The target is anti-H(O) lectin 1 from Ulex europaeus.

Target sequence: SDDLSFKFKNFSQNGKDLSFQGDASVIETGVLQLNKVGNNLPDETGGIARYIAPIHIWNCNTGEVASFITSFSFFMETSANPKAATDGLTFFLAPPDSPLRRAGGYFGLFEDTKDNDSSYQTVAVEFDTIGSPVNFDDPGFPHIGIDVNRVKSINAERWNKRYGLNNVANVEIIYEASSKTLTASLTYPSDQTSISVTSIVDLKEILPEWVSVGFSGGTYIGRQATHEVLNWYFTSNLINTNS

Starting minibinder sequence: STKEKVNTILDYLNGKATEKELKKVLKEIFKEMGWSDEQFNKFMKELNSKKDDPDEKEIWLTLFIIEYLRAQQ

Backbone model:
């Protein structure tokens, strides 16, 4: 009853199973597009898509925490210079009612004025194509990272920007509750390269008992890219033994 | 002036200013913004790591310009 599984082989038939904030939508090809690109747009655009049903990620009565596995494919496309596109996308867990926040390099999840604030109650895996020149605590290079309540990742691995643009990426994210280990793995089927990042994350210390799961993405004017999710599988398992 | 500093960075990106001129103006901006020498050294290290990727360098410095101008408002 507190376990949840869902699968989107594509998004053409499932728009009603998602909720959207900001610029996110399902486009005609059945692709989840997280941000808009084009002329006469704000300097930063971004959006959020969430699965419509909340996830019971931990139980305050028992102290039990869910394990989960999720996988998806994504694609980043630009008609301009593919090496120079910004900013990236995330998979996240956050309160179901969390608001859309600053776009661009903050992915709609965080604000530039509130850093490392426990009130975010947000865990994310970011796929960041540029790195910040003015957020001096963030890596200044493209990276894949695990974020807890701030855009500066608690752990990150360098991401070759060329492979992040105009190539389909396959992602698997696994949380093992027993070890409190969150692992995100990215593989490019075109050449079989892969990157992973791992961190110890105590979900019950960060997240509310019930969360939404979803994607966010953002771009910045001058070097825009689309951030598109092609498919998505999610499963979580929570043991509730003391009722 | 703010405009002159931004123009120096743009001149660098267009091959019209030297690395020495760029470093000087970046140091002036860091001092103006109240950012530390440690932060400047980290910034310069990251900039130097991009020496073989002119496209990454261009967008990184362009984003820096945008954030600098935003702070002047």
């Amino acid at each position: 009853s507190d376990d949840l599984s869902f699968k989107f082989k594509n998004f053409s038939q499932n728009g009603k199973d998602l909720s959207f904030q900001g610029d996110a939508s399902v486009i005609e090809t059945g692709v989840l597009q997280l941000n808009k690109v084009g002329n006469n747009l704000p300097d930063e655009t971004g959006g959020i898509a969430r699965y419509i049903a909340p996830i019971h990620i931990w139980n305050c009565n028992t102290g039990e925490v869910a394990s989960f596995i999720t996988s998806f494919s994504f694609f980043m496309e630009t008609s301009a210079n593919p090496k120079a596109a910004t900013d990236g996308l995330t998979f996240f867990l956050a309160p179901p009612d969390s608001p859309l926040r600053r776009a661009g390099g903050y992915f709609g999840l965080f604000e530039d004025t509130k850093d490392n604030d426990s009130s975010y109650q947000t865990v994310a895996v970011e796929f960041d194509t540029i790195g910040s020149p003015v957020n001096f605590d963030d890596p200044g290079f493209p990276h894949i990272g695990i974020d807890v309540n701030r855009v500066k990742s608690i752990n990150a691995e360098r991401w070759n920007k060329r492979y992040g643009l105009n190539n389909v990426a396959n992602v698997e994210i696994i949380y093992e509750a027993s070890s409190k280990t969150l692992t995100a793995s990215l593989t490019y089927p075109s050449d079989q390269t892969s990157i992973s990042v791992t961190s110890i994350v105590d979900l019950k210390e960060i997240l509310p008992e019930w969360v939404s799961v979803g994607f966010s993405g953002g771009t910045y004017i001058g070097r825009q890219a689309t951030h598109e999710v092609l498919n998505w599988y999610f499963t979580s398992n929570l043991i509730n033994t003391n009722s | 002036s703010t405009k002159e500093k931004v123009n120096t960075i743009l001149d660098y990106l267009n091959g019209k200013a030297t690395e020495k001129e760029l470093k000087k103006v970046l140091k002036e901006i860091f001092k103006e913004m109240g950012w530390s020498d440690e932060q400047f050294n980290k910034f310069m290290k990251e900039l130097n790591s991009k020496k073989d990727d002119p496209d990454e360098k261009e967008i990184w410095l362009t984003l820096f310009i945008i954030e600098y101008l935003r702070a002047q408002q």

All structures and binding outcomes here are computed predictions, not measurements.

## Mutant 1

The binder takes tryptophan in place of both Gln39 and Ile59, and tyrosine in place of Trp60. On the target, Gln39 touches Phe136, Trp60 touches Pro133, and Ile59 sits among Ala84, Thr86, Ile130 and Arg223.

The predicted effect on binding is detrimental, so the starting design stays. The mutant cannot be placed reliably on the target, which leaves no contacts to explain the loss.

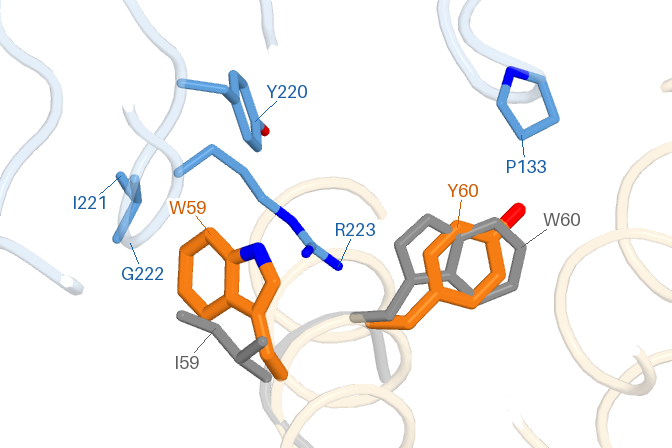
Tryptophan in place of Ile59 and tyrosine in place of Trp60, with the old binder overlaid on the new pose: old side chains gray, new ones orange, and target residues, including Pro133, Tyr220 and Arg223, blue. Throughout, dashed lines are the polar contacts of just the one model drawn; the text goes by what most predictions agree on, which may be fewer bonds.

## Mutant 2

Methionine goes in place of Lys5, tyrosine in place of Gln39 and glutamate in place of Ala71. Only Gln39, in helix 3, has a steady target partner, Phe136.

Following these changes, the binder is expected to bind less tightly, and they are dropped. Its position is uncertain. Both mutants with an aromatic residue at 39 lose ground, but neither isolates that change.

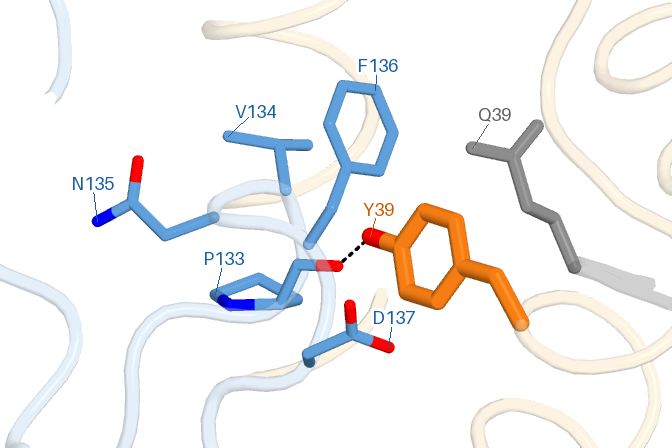
Tyrosine in place of Gln39, beside the target stretch from Pro133 to Asp137.

## Mutant 3

This mutant has phenylalanine in place of Trp35 and alanine in place of Ile59. Trp35 reaches from a loop to target Val134 and Phe136, while Ile59, in helix 4, meets target Ala84, Thr86, Ile130 and Arg223.

After these changes, predicted affinity is higher, making this the best design so far. Phe35 keeps only Phe136, and Ala59 only Ala84. Binder Glu67 gains a hydrogen bond to target Tyr220 and no longer lies near the like charge of target Glu44, though binder Ile66 leaves Tyr220. Smaller side chains may let helix 4 settle differently, but the credit cannot be divided.

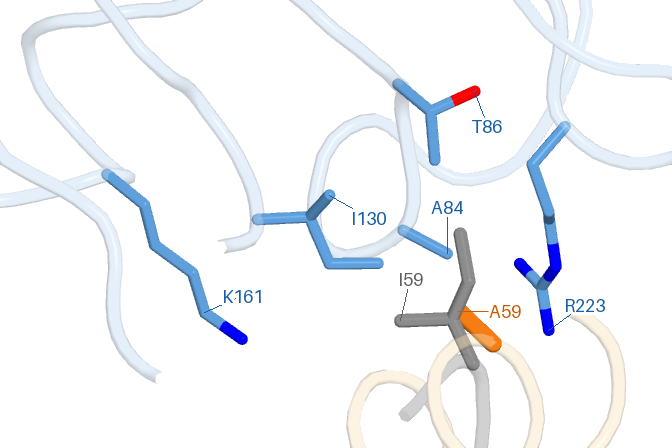
Alanine in place of Ile59, with target Ala84, Thr86, Ile130 and Arg223.

## Mutant 4

Valine goes in place of Phe35 and asparagine in place of Arg70. Phe35 rests against target Phe136, and Arg70 forms a salt bridge with target Glu44 while lying near the positive target Arg102.

In this mutant, the modelled interaction is greatly weakened, and mutant 3 stays. No dependable pose emerges. Losing the aromatic contact, the salt bridge or both could be responsible.

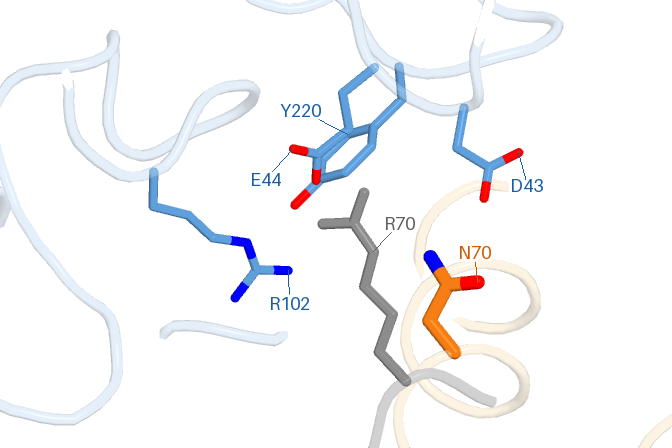
Asparagine in place of Arg70, with target Glu44, Arg102 and Tyr220.

## Mutant 5

The changes are glutamine in place of Phe43, methionine in place of Trp60 and phenylalanine in place of Leu63. All three old residues touch target Pro133. Elsewhere on the target, Phe43 meets Phe136, Trp60 meets Ser132 and Gly140, and Leu63 meets Ile130 and Tyr220.

Carrying these changes, the predicted complex appears far less stable than the best design so far, and they are discarded. Its geometry is unresolved, but disruption of the nonpolar cluster around Pro133 is a plausible cause.

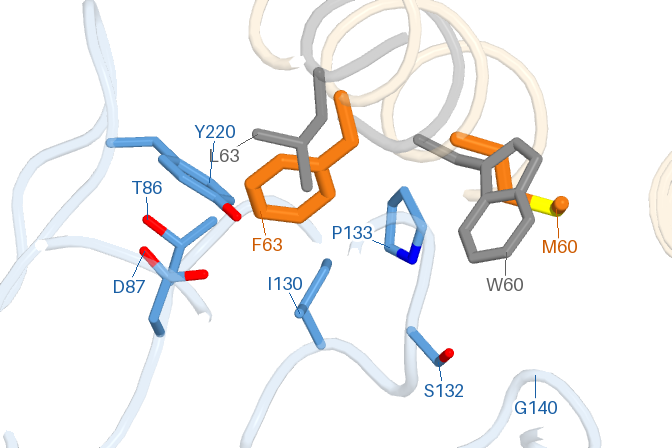
Phenylalanine in place of Leu63 and methionine in place of Trp60, with target Ile130, Pro133 and Tyr220.

## Mutant 6

Lysine in place of Glu38 reverses a charge on helix 3, at a position with no lasting target contact.

The computed affinity conferred by lysine roughly equals that of the best design so far, and the change is not kept. Lys38 also stays clear of the target, which probably explains the tolerance. Binder Glu56 newly touches target Arg162, and binder Glu58 forms a salt bridge with target Lys83, without evident benefit.

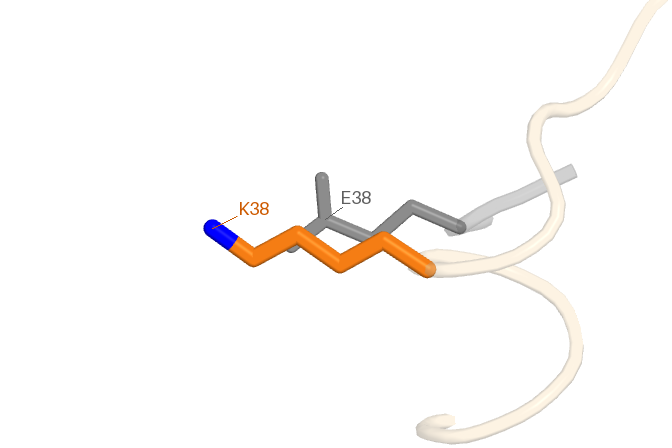
Lysine in place of Glu38, with no target residue near enough to draw.

## Mutant 7

Arginine goes in place of Lys57, a helix 4 residue without a consistent target partner.

The effect on predicted binding is detrimental, so lysine stays. Arg57 finds no partner either. Binder Glu58 gains a salt bridge to target Lys83 and binder Ala59 reaches target Ile130, but the binder loses Glu67's hydrogen bond to target Tyr220 and Arg70's salt bridge to target Glu44. These indirect losses may outweigh the gains.

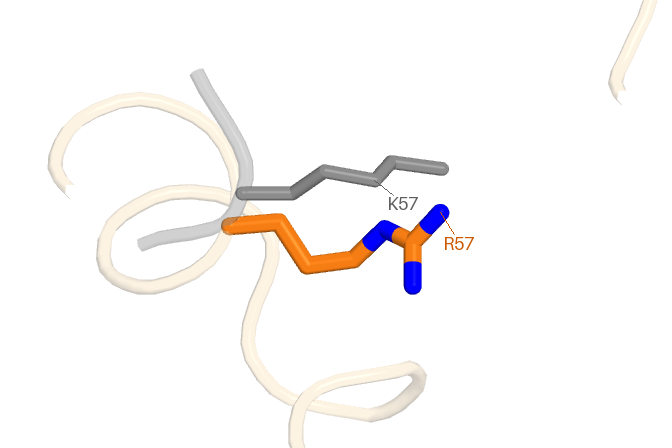
Arginine in place of Lys57, too far from the target for any of its residues to appear.

## Mutant 8

Histidine goes in place of Trp60, whose rings lie against target Ser132, Pro133 and Gly140.

Following this change, the binder is predicted to bind far less tightly, and Trp60 is retained. No trustworthy placement is found, but this single change isolates position 60. The smaller, more polar imidazole probably cannot cover the target loop as the broad indole does.

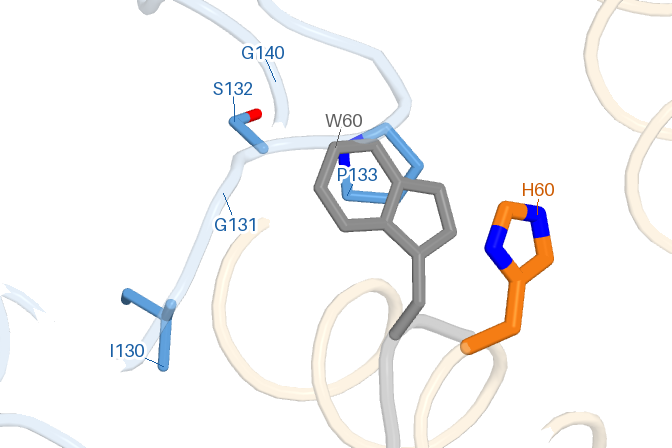
Histidine in place of Trp60, with target Ser132, Pro133 and Gly140.

## Mutant 9

The binder takes arginine in place of Asp55 and asparagine in place of Glu56. Asp55 only grazes target Lys83, Ala84 and Arg223, and Glu56 brushes target Pro142 and Lys161.

After these changes, computed affinity is much lower, and neither is kept. The bound arrangement is unclear. Removing two acids and adding a positive charge may spoil the attraction to this basic part of the target.

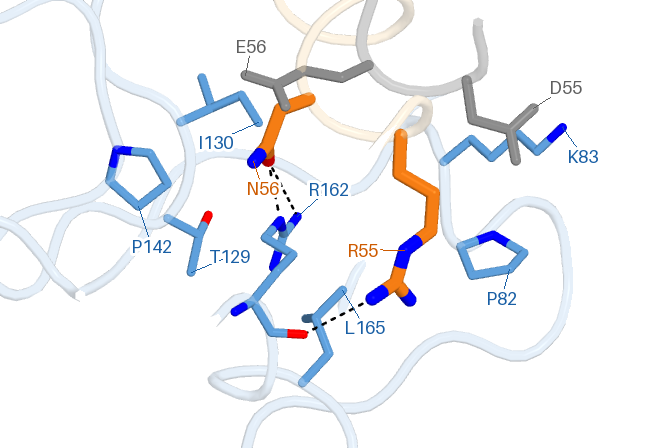
Arginine in place of Asp55 and asparagine in place of Glu56, with target Lys83, Pro142 and Arg162.

## Mutant 10

Tryptophan returns in place of Phe35 and isoleucine in place of Ala59, along with tyrosine in place of Arg70. The outgoing residues contact target Phe136, Ala84 and Glu44, respectively.

In this mutant, the predicted interaction is roughly preserved, and mutant 3 stays. On the target, Trp35 adds Val134, Ile59 adds Tyr220 and Arg223, and Tyr70 leans against Arg102. Only Tyr70 separates this sequence from the start, so matching mutant 3 suggests that tyrosine helps, perhaps by replacing charge repulsion with packing.

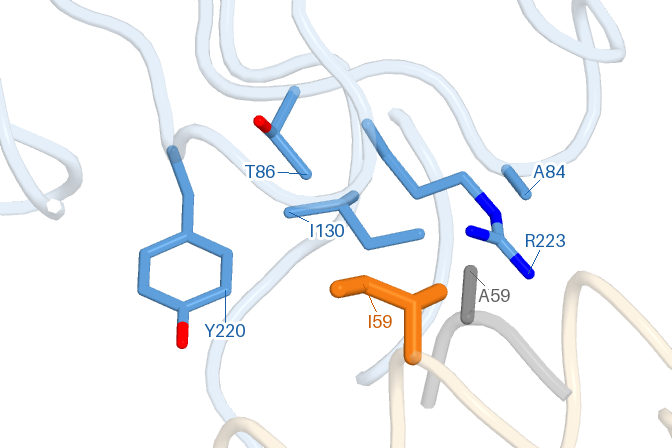
Isoleucine in place of Ala59, with target Ala84, Tyr220 and Arg223.

## Mutant 11

Aspartate goes in place of Glu46, lysine in place of Arg70 and methionine in place of Gln72. Glu46 touches target Gly140, Arg70 pairs with target Glu44 near target Arg102, and Gln72 has no regular partner.

Carrying these changes, the modelled complex appears more stable than mutant 3 and becomes the best design so far. Asp46 keeps Gly140, Met72 stays off the interface, and Lys70 hydrogen-bonds to target Tyr220 while remaining near Arg102. Binder Lys42 moves its hydrogen bond from the backbone of target Phe136 to that of Asp138. The new bonds may help, though no single change is isolated.

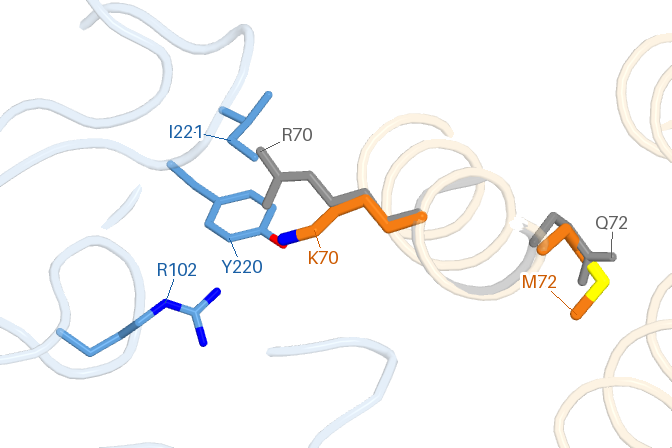
Lysine in place of Arg70 and methionine in place of Gln72, with the old binder overlaid on the new pose beside target Arg102, Tyr220 and Ile221.

## Mutant 12

Valine goes in place of Lys42, which lies against target Phe136 and hydrogen-bonds to the backbone of target Asp138.

The predicted affinity conferred by valine about equals that of the best design so far, and Lys42 stays. Val42 keeps the Phe136 contact without the hydrogen bond, while binder Phe43 also reaches that ring. Nonpolar contact may suffice here, although salt bridges shift elsewhere too.

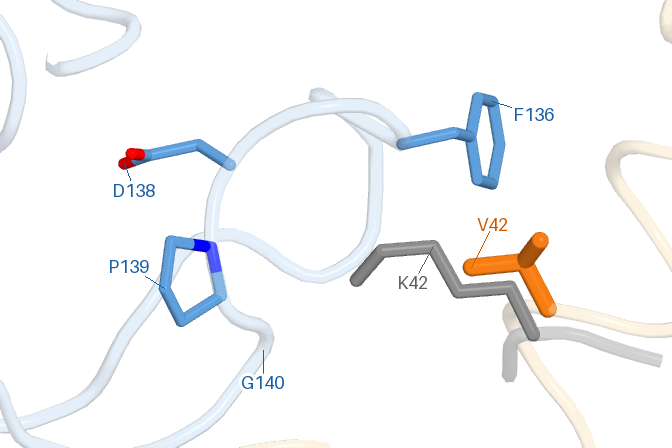
Valine in place of Lys42, with target Phe136 and Asp138.

## Mutant 13

Methionine goes in place of Leu63, which sits midway along helix 4 against target Ile130, Pro133 and Tyr220.

The computed effect on binding is favorable, giving a new best design so far. Met63 keeps the same partners. Binder Glu56 now reaches target Ile130, and binder Glu58 and Glu67 form salt bridges with target Arg223 and Arg102, respectively. Glu58's bridge to target Lys83 and binder Lys70's bond to Tyr220 are lost. The flexible, unbranched methionine may let the helix seat more comfortably.

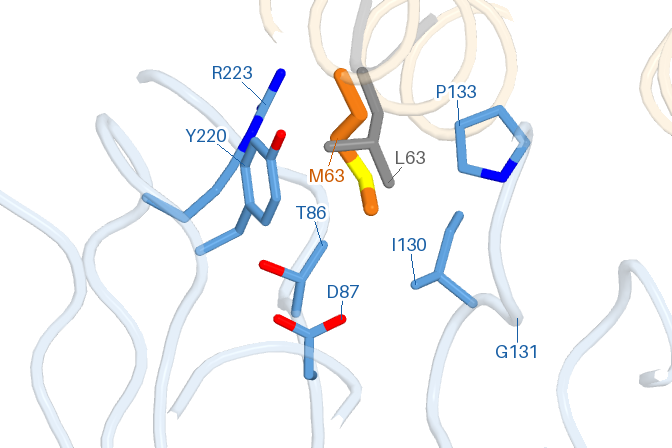
Methionine in place of Leu63, with target Ile130, Pro133, Tyr220 and Arg223.

## Mutant 14

Tryptophan goes in place of Asp55, which makes only glancing contact with target Lys83.

Following this change, the binder is expected to hold the target less tightly, so Asp55 stays. Trp55 touches target Asn81, Pro82 and Ala84, and binder Asp53 pairs with target Arg162, but binder Glu56 loses target Ile130. As in mutant 9, giving up an acid near basic target residues may be costly.

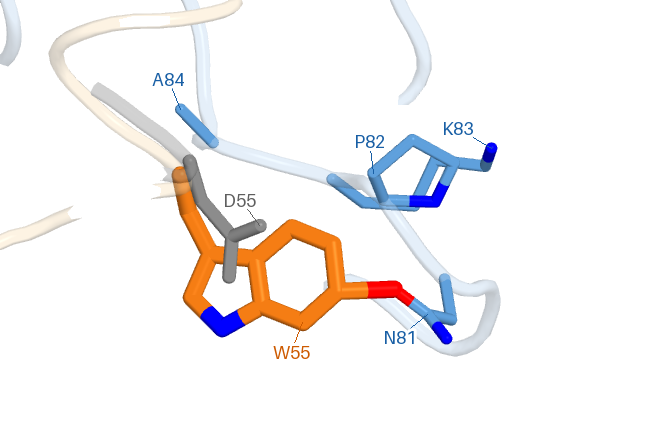
Tryptophan in place of Asp55, beside target Asn81, Pro82, Lys83 and Ala84.

## Mutant 15

Leucine goes in place of Phe64, whose ring covers target Pro133 and Val134.

After this change, predicted affinity is lower, and Phe64 stays. Leu64 reaches only Pro133. Binder Glu56 loses target Ile130, and binder Thr62 loses its hydrogen bond to target Arg223. Leucine seems too small to replace the ring, even though binder Phe35 picks up Val134.

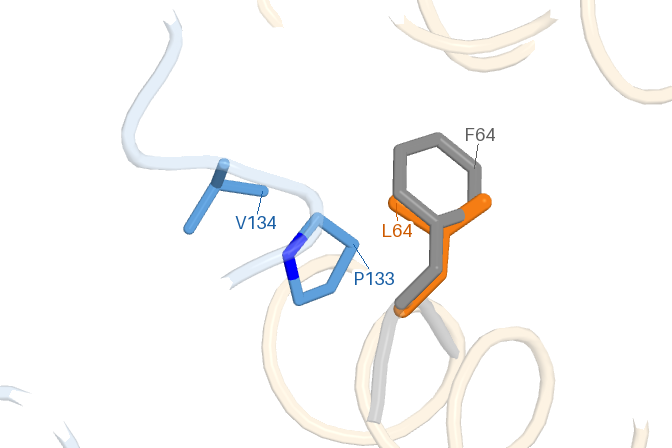
Leucine in place of Phe64, with target Pro133 and Val134.

## Final design

The overall best is mutant 13, which differs from the start by Phe35, Asp46, Ala59, Met63, Lys70 and Met72. Its predicted binding is far better than that of the starting design, and its interface is modelled with moderate confidence.

Final sequence: STKEKVNTILDYLNGKATEKELKKVLKEIFKEMGFSDEQFNKFMKDLNSKKDDPDEKEAWLTMFIIEYLKAMQ

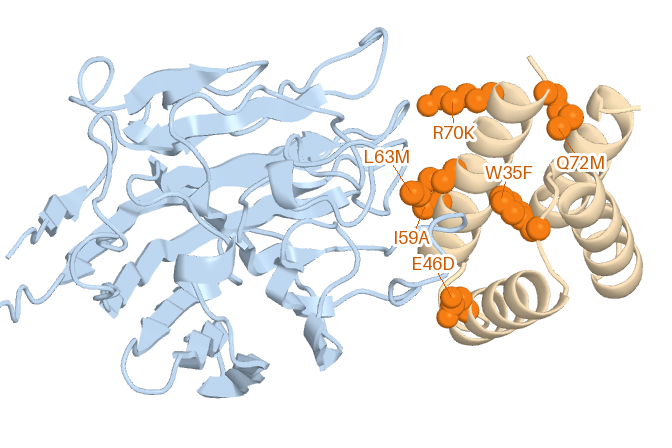
The whole final complex, with the target pale blue, the binder pale orange and side chains that differ from the start as orange spheres.

## What this target wants

The predictions favor a nonpolar binder face over the target loop from Ile130 to Phe136. The clearest preferences are tryptophan at binder position 60, flexible methionine at 63 and phenylalanine at 64, which join Phe43 around target Pro133. Binder Phe30 and Phe35 cover target Phe136, where either lysine or valine serves at 42.

Around this core, they favor acids on helix 4: Asp55 and Glu56 near the target's basic residues, Glu58 facing target Arg223, and Glu67 engaging target Arg102 and Tyr220. Phe35, Asp46, Ala59, Lys70 and Met72 are supported only in combination with other changes.

They disfavor shrinking the aromatics at 60 or 64, putting a bulky residue in place of Asp55, and using arginine at 57. With less certainty, because other changes accompany them, they also disfavor valine at 35, large aromatics at 39 or 59, and asparagine at 70.